A helical surface that mixes leucine, isoleucine and alanine with charged side chains poses a double problem: a binder must cover the greasy patches without stranding the charges away from water. Here that surface belongs to YfcL, a protein from Neptunomonas, and the binder is a 123-residue nanobody. All structures and binding changes described here come from computation, with nothing measured in the lab.

Target sequence: MPKTNGDTLYNWLLQQELQGDDDRRFYSSYLLGHVSLALADTEELPEQFIERLNQGLNDAIPDDKLSEKDIEGIHALLAEGLK

Starting nanobody: QVKLEESGGGSVQAGGSLRLSCAASGHTDDSGLMGWFRQVPGKEREGVARIIRVNGLTWYADSVRDRFTISQDNAKNTVYLQMNSLKLEDTAIYYCTLTRLRRDGSGGYETVWGQGTQVTVSS

A model of the two together, with the target as the first chain:
């Protein structure tokens, strides 16, 4: 059975990381870390990937001393990748 | 062009509730990031809540977590901010936002801002 949201999002983010815009590379790199963790945590229950990813981001973003601009960019890139 | 129109602001006593609405018009792309910022005069704008329209993922500032809820009605291109247990410090101009990829090919993001709606909390 083909993998869906998790693997597709991961590969899409890799492509975004190769773009030359520094902000987009930062946002994609940040998300890739969390996507990787969520994929590992949901290997046996892939349908839980989105919920686990959301939990990880909500837990981490407040502690990572991100600017409002960076928080907005991270969320906007994630929104684009989930289309 | 996309326009955002906020409504639902006003005056309320501390401990009360308000519900803000933001209707998007002029564009049919439903996949962006929508949210709310607020600004106290003389201070920088701060993020309040965000929602990813495609799947409903949400984010809240620590100061409003568990008191405010962002939600959406995608059929109406509208997001809502339910504000409960309001405090004096919640007094601000609240702005609806839509953030999406720039159409000029730059790869950057642009944010469309509403005109703002005043929320005043009094003791």
């Amino acid at each position: 059975m083909p993998k869906t949201n998790g693997d597709t999002l991961y590969n899409w983010l890799l492509q975004q990381e190769l773009q030359g815009d520094d902000d987009r590379r930062f946002y994609s790199s940040y998300l890739l870390g969390h996507v990787s963790l969520a994929l590992a945590d949901t290997e046996e229950l892939p349908e839980q990937f989105i919920e686990r990813l959301n939990q990880g981001l909500n837990d981490a973003i407040p502690d990572d001393k991100l600017s409002e601009k960076d928080i907005e960019g991270i969320h906007a890139l994630l929104a684009e990748g989930l289309k | 062009q996309v326009k955002l129109e906020e409504s639902g602001g006003g005056s309320v006593q501390a401990g009360g509730s308000l519900r803000l609405s933001c209707a998007a018009s002029g564009h049919t792309d439903d996949s962006g990031l929508m949210g709310w910022f607020r600004q106290v005069p003389g201070k920088e704008r701060e993020g309040v809540a965000r929602i990813i329209r495609v799947n409903g993922l949400t984010w809240y500032a620590d100061s409003v977590r568990d008191r405010f809820t962002i939600s959406q009605d995608n059929a109406k291109n509208t997001v809502y901010l339910q504000m409960n247990s309001l405090k004096l410090e919640d007094t601000a101009i609240y702005y609806c936002t839509l953030t999406r990829l720039r159409r000029d090919g730059s790869g950057g993001y642009e944010t469309v801002w509403g005109q703002g709606t005043q929320v005043t909390v009094s003791s």

Numbering is sequential along each chain, not by an antibody scheme. Each mutant is made from the best design so far, called the parent.

## Mutant 1: positions 52 and 109

Is the I52->M/Y109->W mutant predicted to bind the target more tightly than the parent? No; predicted binding is far weaker.

In the parent, CDR2's I52 rests on target L78 and A79, while CDR3's Y109 lies against target A76 and L77 and hydrogen-bonds to R24 and E80. The mutant has no reliable docking position, so its contacts cannot be read. Methionine is more flexible and tryptophan is bulkier and lacks the hydroxyl; either could be responsible.

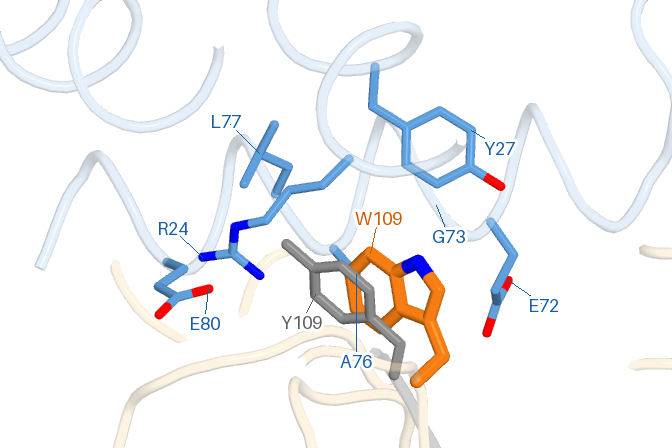
Y109->W overlaid on the parent's pose near target R24, A76, L77 and E80, with the old side chain gray, the new one orange and target residues blue. Throughout, dashed lines are the polar contacts of just the one model drawn; the text goes by what most predictions agree on, which may be fewer bonds.

## Mutant 2: position 33

Does L33->V favour or disfavour binding? The model strongly disfavours it.

L33, in CDR1, sits against target E72, H75 and A76. Valine is also nonpolar but probably too short to reach that stretch of helix, and no convincing complex emerges.

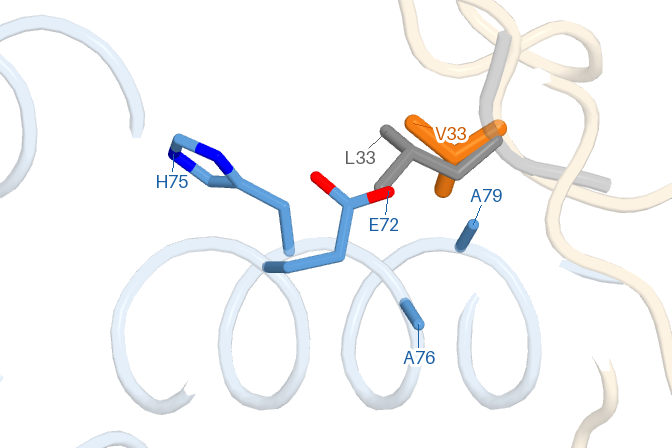
L33->V overlaid on the parent's pose near target E72, H75 and A76.

## Mutant 3: position 100

Is R100->P a gain, a loss or a wash? A predicted loss.

R100, in CDR3, has no lasting contact with the target, so contacts do not explain why the pose becomes uncertain. Proline restricts the backbone and may reshape the loop.

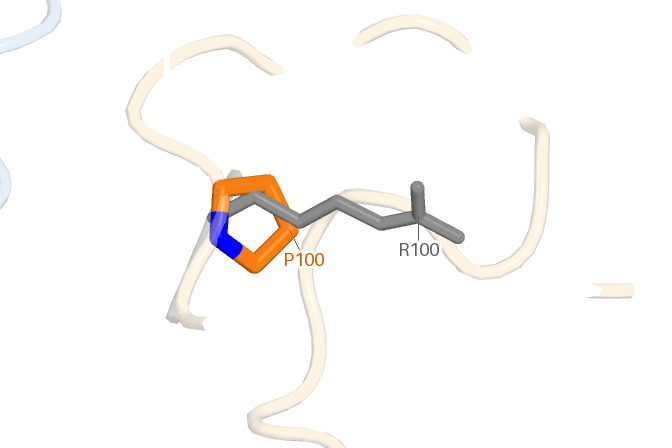
R100->P overlaid on the parent's pose, with no target residue close enough to draw.

## Mutant 4: position 31

Would S31->W leave binding unaffected? No, it is expected to drop sharply.

The small S31 of CDR1 lies against K83, the target's last residue. With tryptophan the model cannot place the nanobody confidently, perhaps because the ring crowds this edge.

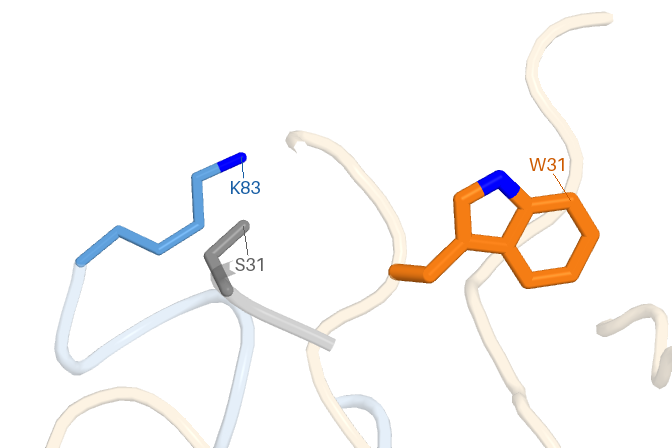
S31->W overlaid on the parent's pose beside target K83.

## Mutant 5: positions 99 and 104

Does T99->V/D104->L bind more tightly than the parent? Yes, by the model's prediction, and it becomes the new parent.

In CDR3, T99 both touches and hydrogen-bonds to target E72. Valine, with nearly the same shape, keeps only the packing. Position 104 makes no steady contact as either residue.

Elsewhere, binder Y109 gains a hydrogen bond to the backbone of target L77. Binder F37 loses its contact with target E72, binder R50 its salt bridge to E72, and binder G107 its backbone hydrogen bond to target R24. Those interactions appear dispensable, but neither mutation alone can be credited with the gain.

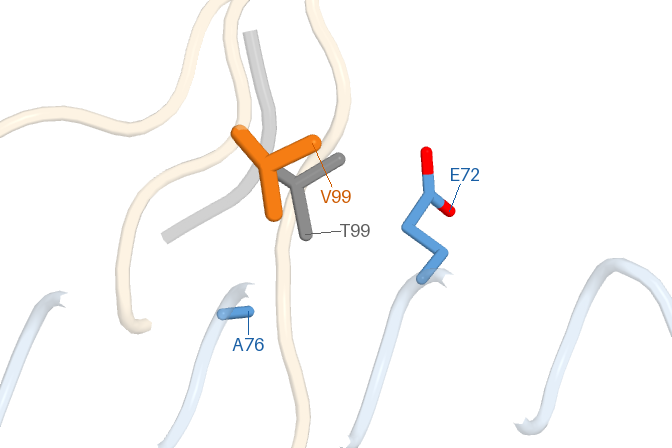
T99->V beside target E72 and A76.

## Mutant 6: position 105

Does G105->Q help or hinder binding? It is predicted to hinder it severely.

G105 has no regular target contact, which leaves the loss of a dependable pose unexplained. Glycine allows backbone angles that glutamine resists, and CDR3 may need them.

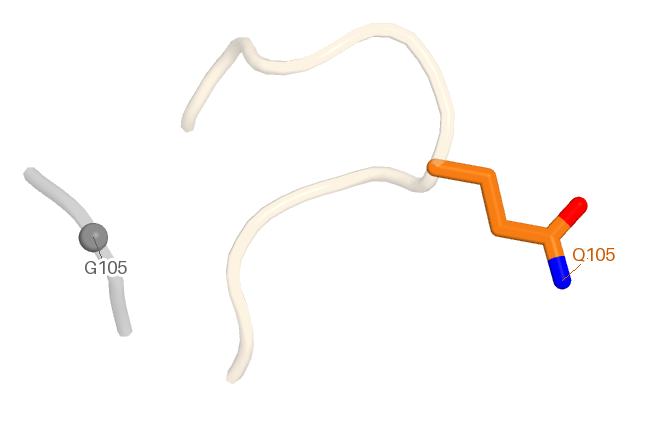
G105->Q overlaid on the parent's pose, with no target residue within drawing range.

## Mutant 7: positions 31 and 109

Gain, loss or wash for S31->N/Y109->F? A large computed loss.

In this parent, S31 only grazes target K83, whereas Y109 rests on target A76 and hydrogen-bonds to E80 and the L77 backbone. Phenylalanine lacks the hydroxyl, a plausible reason that docking becomes unreliable, though the asparagine may contribute.

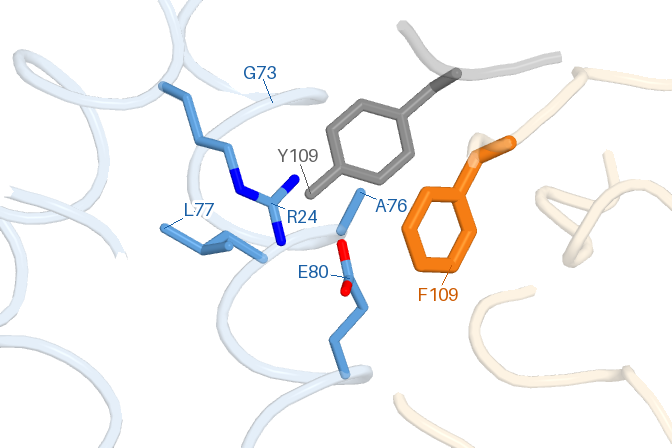
Y109->F overlaid on the parent's pose near target A76, L77 and E80.

## Mutant 8: position 59

Is binding indifferent to W59->Q? No, predicted binding falls steeply.

CDR2's W59 covers target I71 and H75, partners that suit a broad aromatic ring. The smaller, polar glutamine presumably cannot replace that surface, and the model settles on no clear pose.

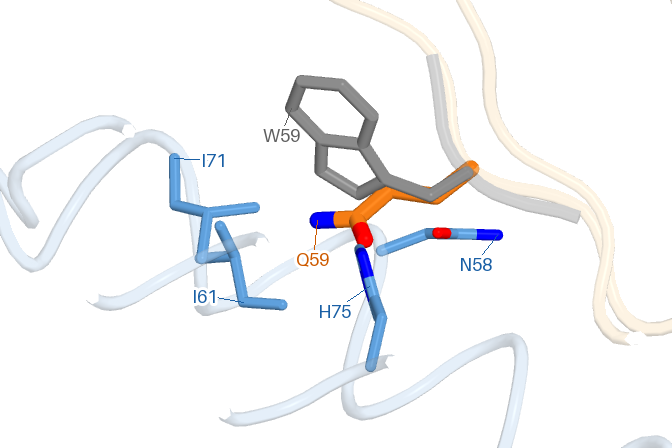
W59->Q overlaid on the parent's pose near target I71 and H75.

## Mutant 9: positions 31 and 109

Does S31->I/Y109->P hold the target more tightly than the parent? No; modelled binding is much weaker.

No trustworthy complex forms. Isoleucine adds bulk beside target K83, while proline removes the ring and hydroxyl facing target A76, L77 and E80 and constrains CDR3. The two effects cannot be separated.

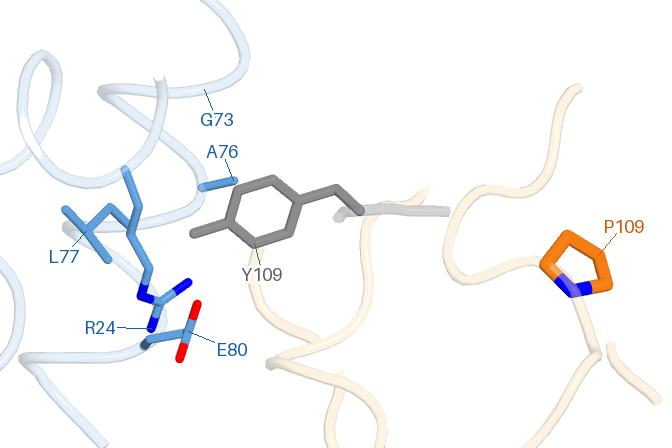
Y109->P overlaid on the parent's pose near target A76, L77 and E80.

## Mutant 10: positions 52 and 58

Is I52->M/T58->E favourable or unfavourable for binding? Highly unfavourable, as computed.

The parent's T58 hydrogen-bonds through its backbone to target N58. Glutamate could in principle keep that bond, but adds charge to CDR2, while methionine may fit target L78 and A79 less snugly than isoleucine. The pose is uncertain, and although I52->M now appears in two weaker mutants, it is isolated in neither.

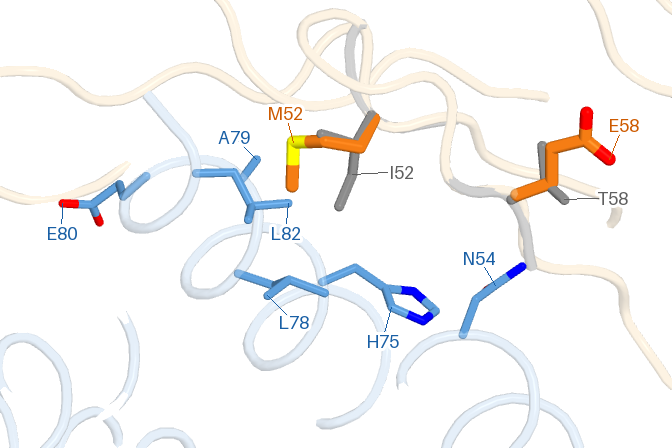
I52->M/T58->E overlaid on the parent's pose near target N54, H75, L78 and A79.

## Mutant 11: position 109

Does Y109->L come out ahead, behind or even? Far behind in predicted binding.

This mutation isolates the tyrosine. Leucine might still cover target A76, but its side chain cannot hydrogen-bond to E80 or the L77 backbone, and no firm pose is found. A need for both ring and hydroxyl would also fit the tryptophan, phenylalanine and proline mutants.

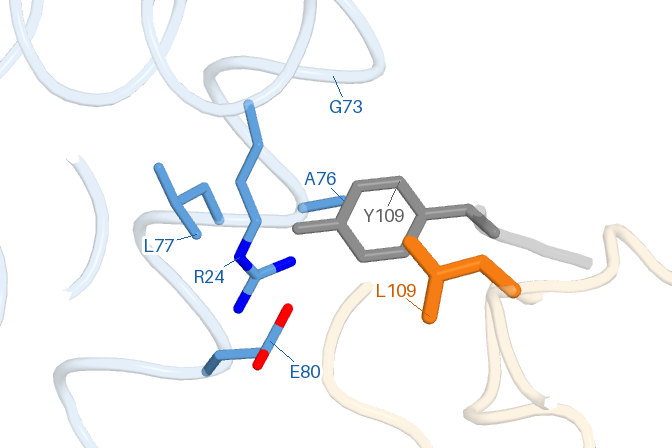
Y109->L overlaid on the parent's pose near target A76, L77 and E80.

## Mutant 12: position 111

Is it true that T111->N would leave binding unchanged? No, the model predicts a large drop.

T111, in CDR3, merely brushes target E72, too little to explain why the mutant has no clear docking position. Asparagine stays polar but loses threonine's hydroxyl and its branching next to the backbone, which may help shape the loop.

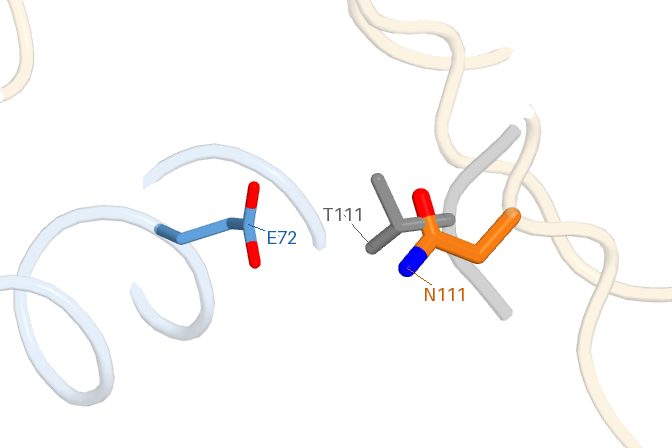
T111->N overlaid on the parent's pose beside target E72.

## Mutant 13: position 111

Does T111->I bind more tightly than the parent? No; binding is expected to be far weaker.

Isoleucine keeps the branching but is larger and nonpolar, and docking is again unreliable. Neither polarity nor branching alone seems sufficient, which suggests that a compact, hydroxyl-bearing residue suits the spot beside target E72.

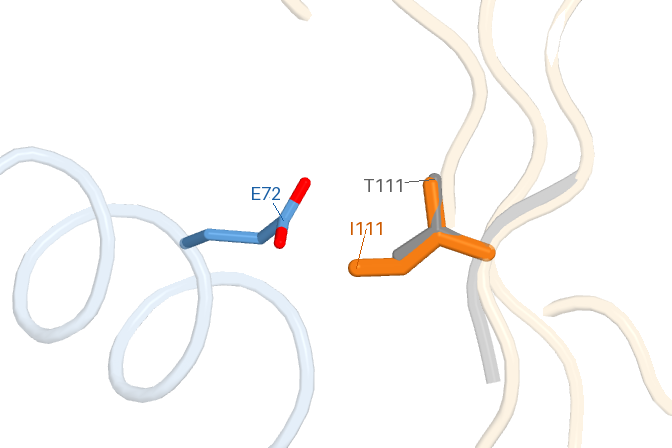
T111->I overlaid on the parent's pose beside target E72.

## Mutant 14: position 32

Does G32->L work for or against binding? It favours predicted binding, and the mutation is carried forward.

G32, in CDR1, has no side chain and no persistent target contact. Leucine reaches target A79 and E80, and binder Y109 also comes to rest against target G73. The leucine probably fills unused space, meeting the alanine's methyl group and the nonpolar stem of the glutamate.

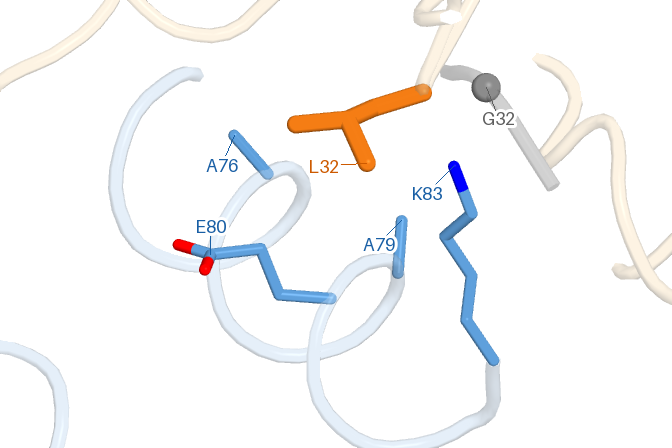
G32->L near target A76, A79, E80 and K83.

## Mutant 15: position 99

Is V99->A a gain, a loss or a wash? A heavy loss in the model.

V99 presses against target E72, and with alanine the complex is no longer well defined. Threonine and valine both support a pose, so their shared size and branched shape probably matter more than a hydrogen bond.

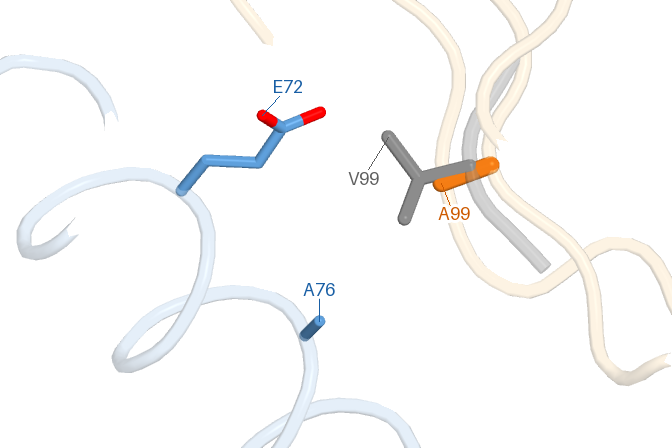
V99->A overlaid on the parent's pose near target E72 and A76.

## Mutant 16: position 55

Would N55->A make no difference to binding? It would make one: predicted binding rises, and the mutation is kept.

N55, in CDR2, lightly touches target I50 and L82; alanine keeps only the faint contact with L82. The contacts do not explain the gain, though removing a polar amide from beside nonpolar side chains may lower the cost of shedding water.

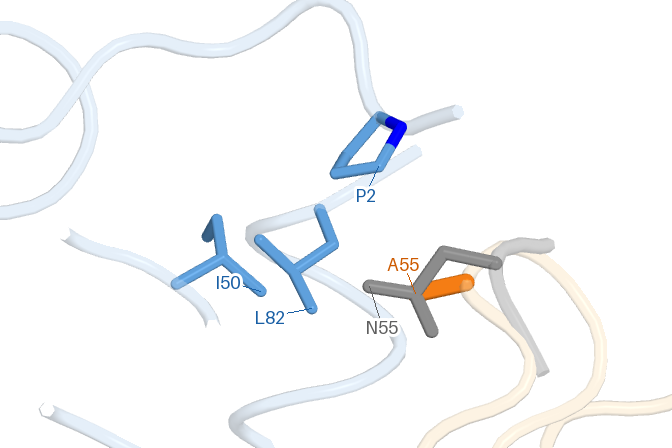
N55->A near target P2, I50 and L82.

## What this target wants

The best design carries G32->L/N55->A/T99->V/D104->L. Its interface is modelled with confidence, and its predicted binding is far stronger than that of the starting nanobody.

Final sequence: QVKLEESGGGSVQAGGSLRLSCAASGHTDDSLLMGWFRQVPGKEREGVARIIRVAGLTWYADSVRDRFTISQDNAKNTVYLQMNSLKLEDTAIYYCTLVRLRRLGSGGYETVWGQGTQVTVSS

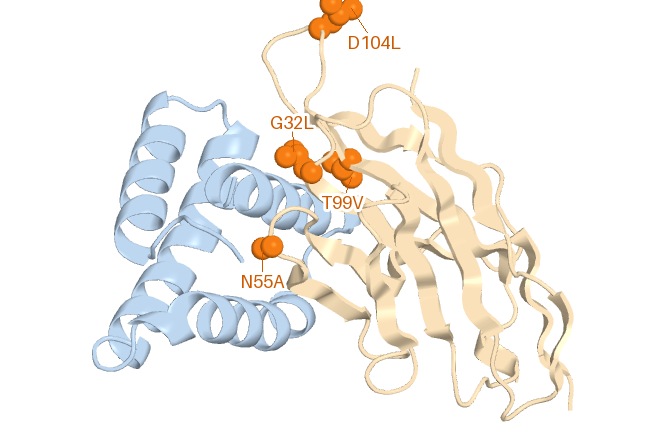
The whole final complex, with the target pale blue, the binder pale orange and the side chains that differ from the start as orange spheres.

The predictions favour nonpolar cover along the target's last helix. Binder W59 supplies a broad ring over target I71 and H75, and binder L33 the reach to H75 and A76. Binder L32 covers target A79, E80 and K83, and binder V99 puts a branched side chain against target E72. Binder I52 on target L78 and A79, and binder V54 on L82, extend this cover, though neither is tested alone. Near target L82, alanine at binder position 55 does better than asparagine.

Polar partners complete the modelled interface. Binder Y109 hydrogen-bonds to target R24, E80 and the L77 backbone, and binder T111 now hydrogen-bonds to target E72; no replacement tried at either position holds up. Binder R50 forms a salt bridge with target E68, while the backbones of binder G47 and T58 bond to target E68 and to N54 and N58, respectively.

The predictions argue against shrinking binder positions 33, 59 or 99, replacing Y109 or T111, and placing a bulky ring at 31. They also disfavour proline at 100 and glutamine at 105, where CDR3 appears sensitive even without steady contact with the target.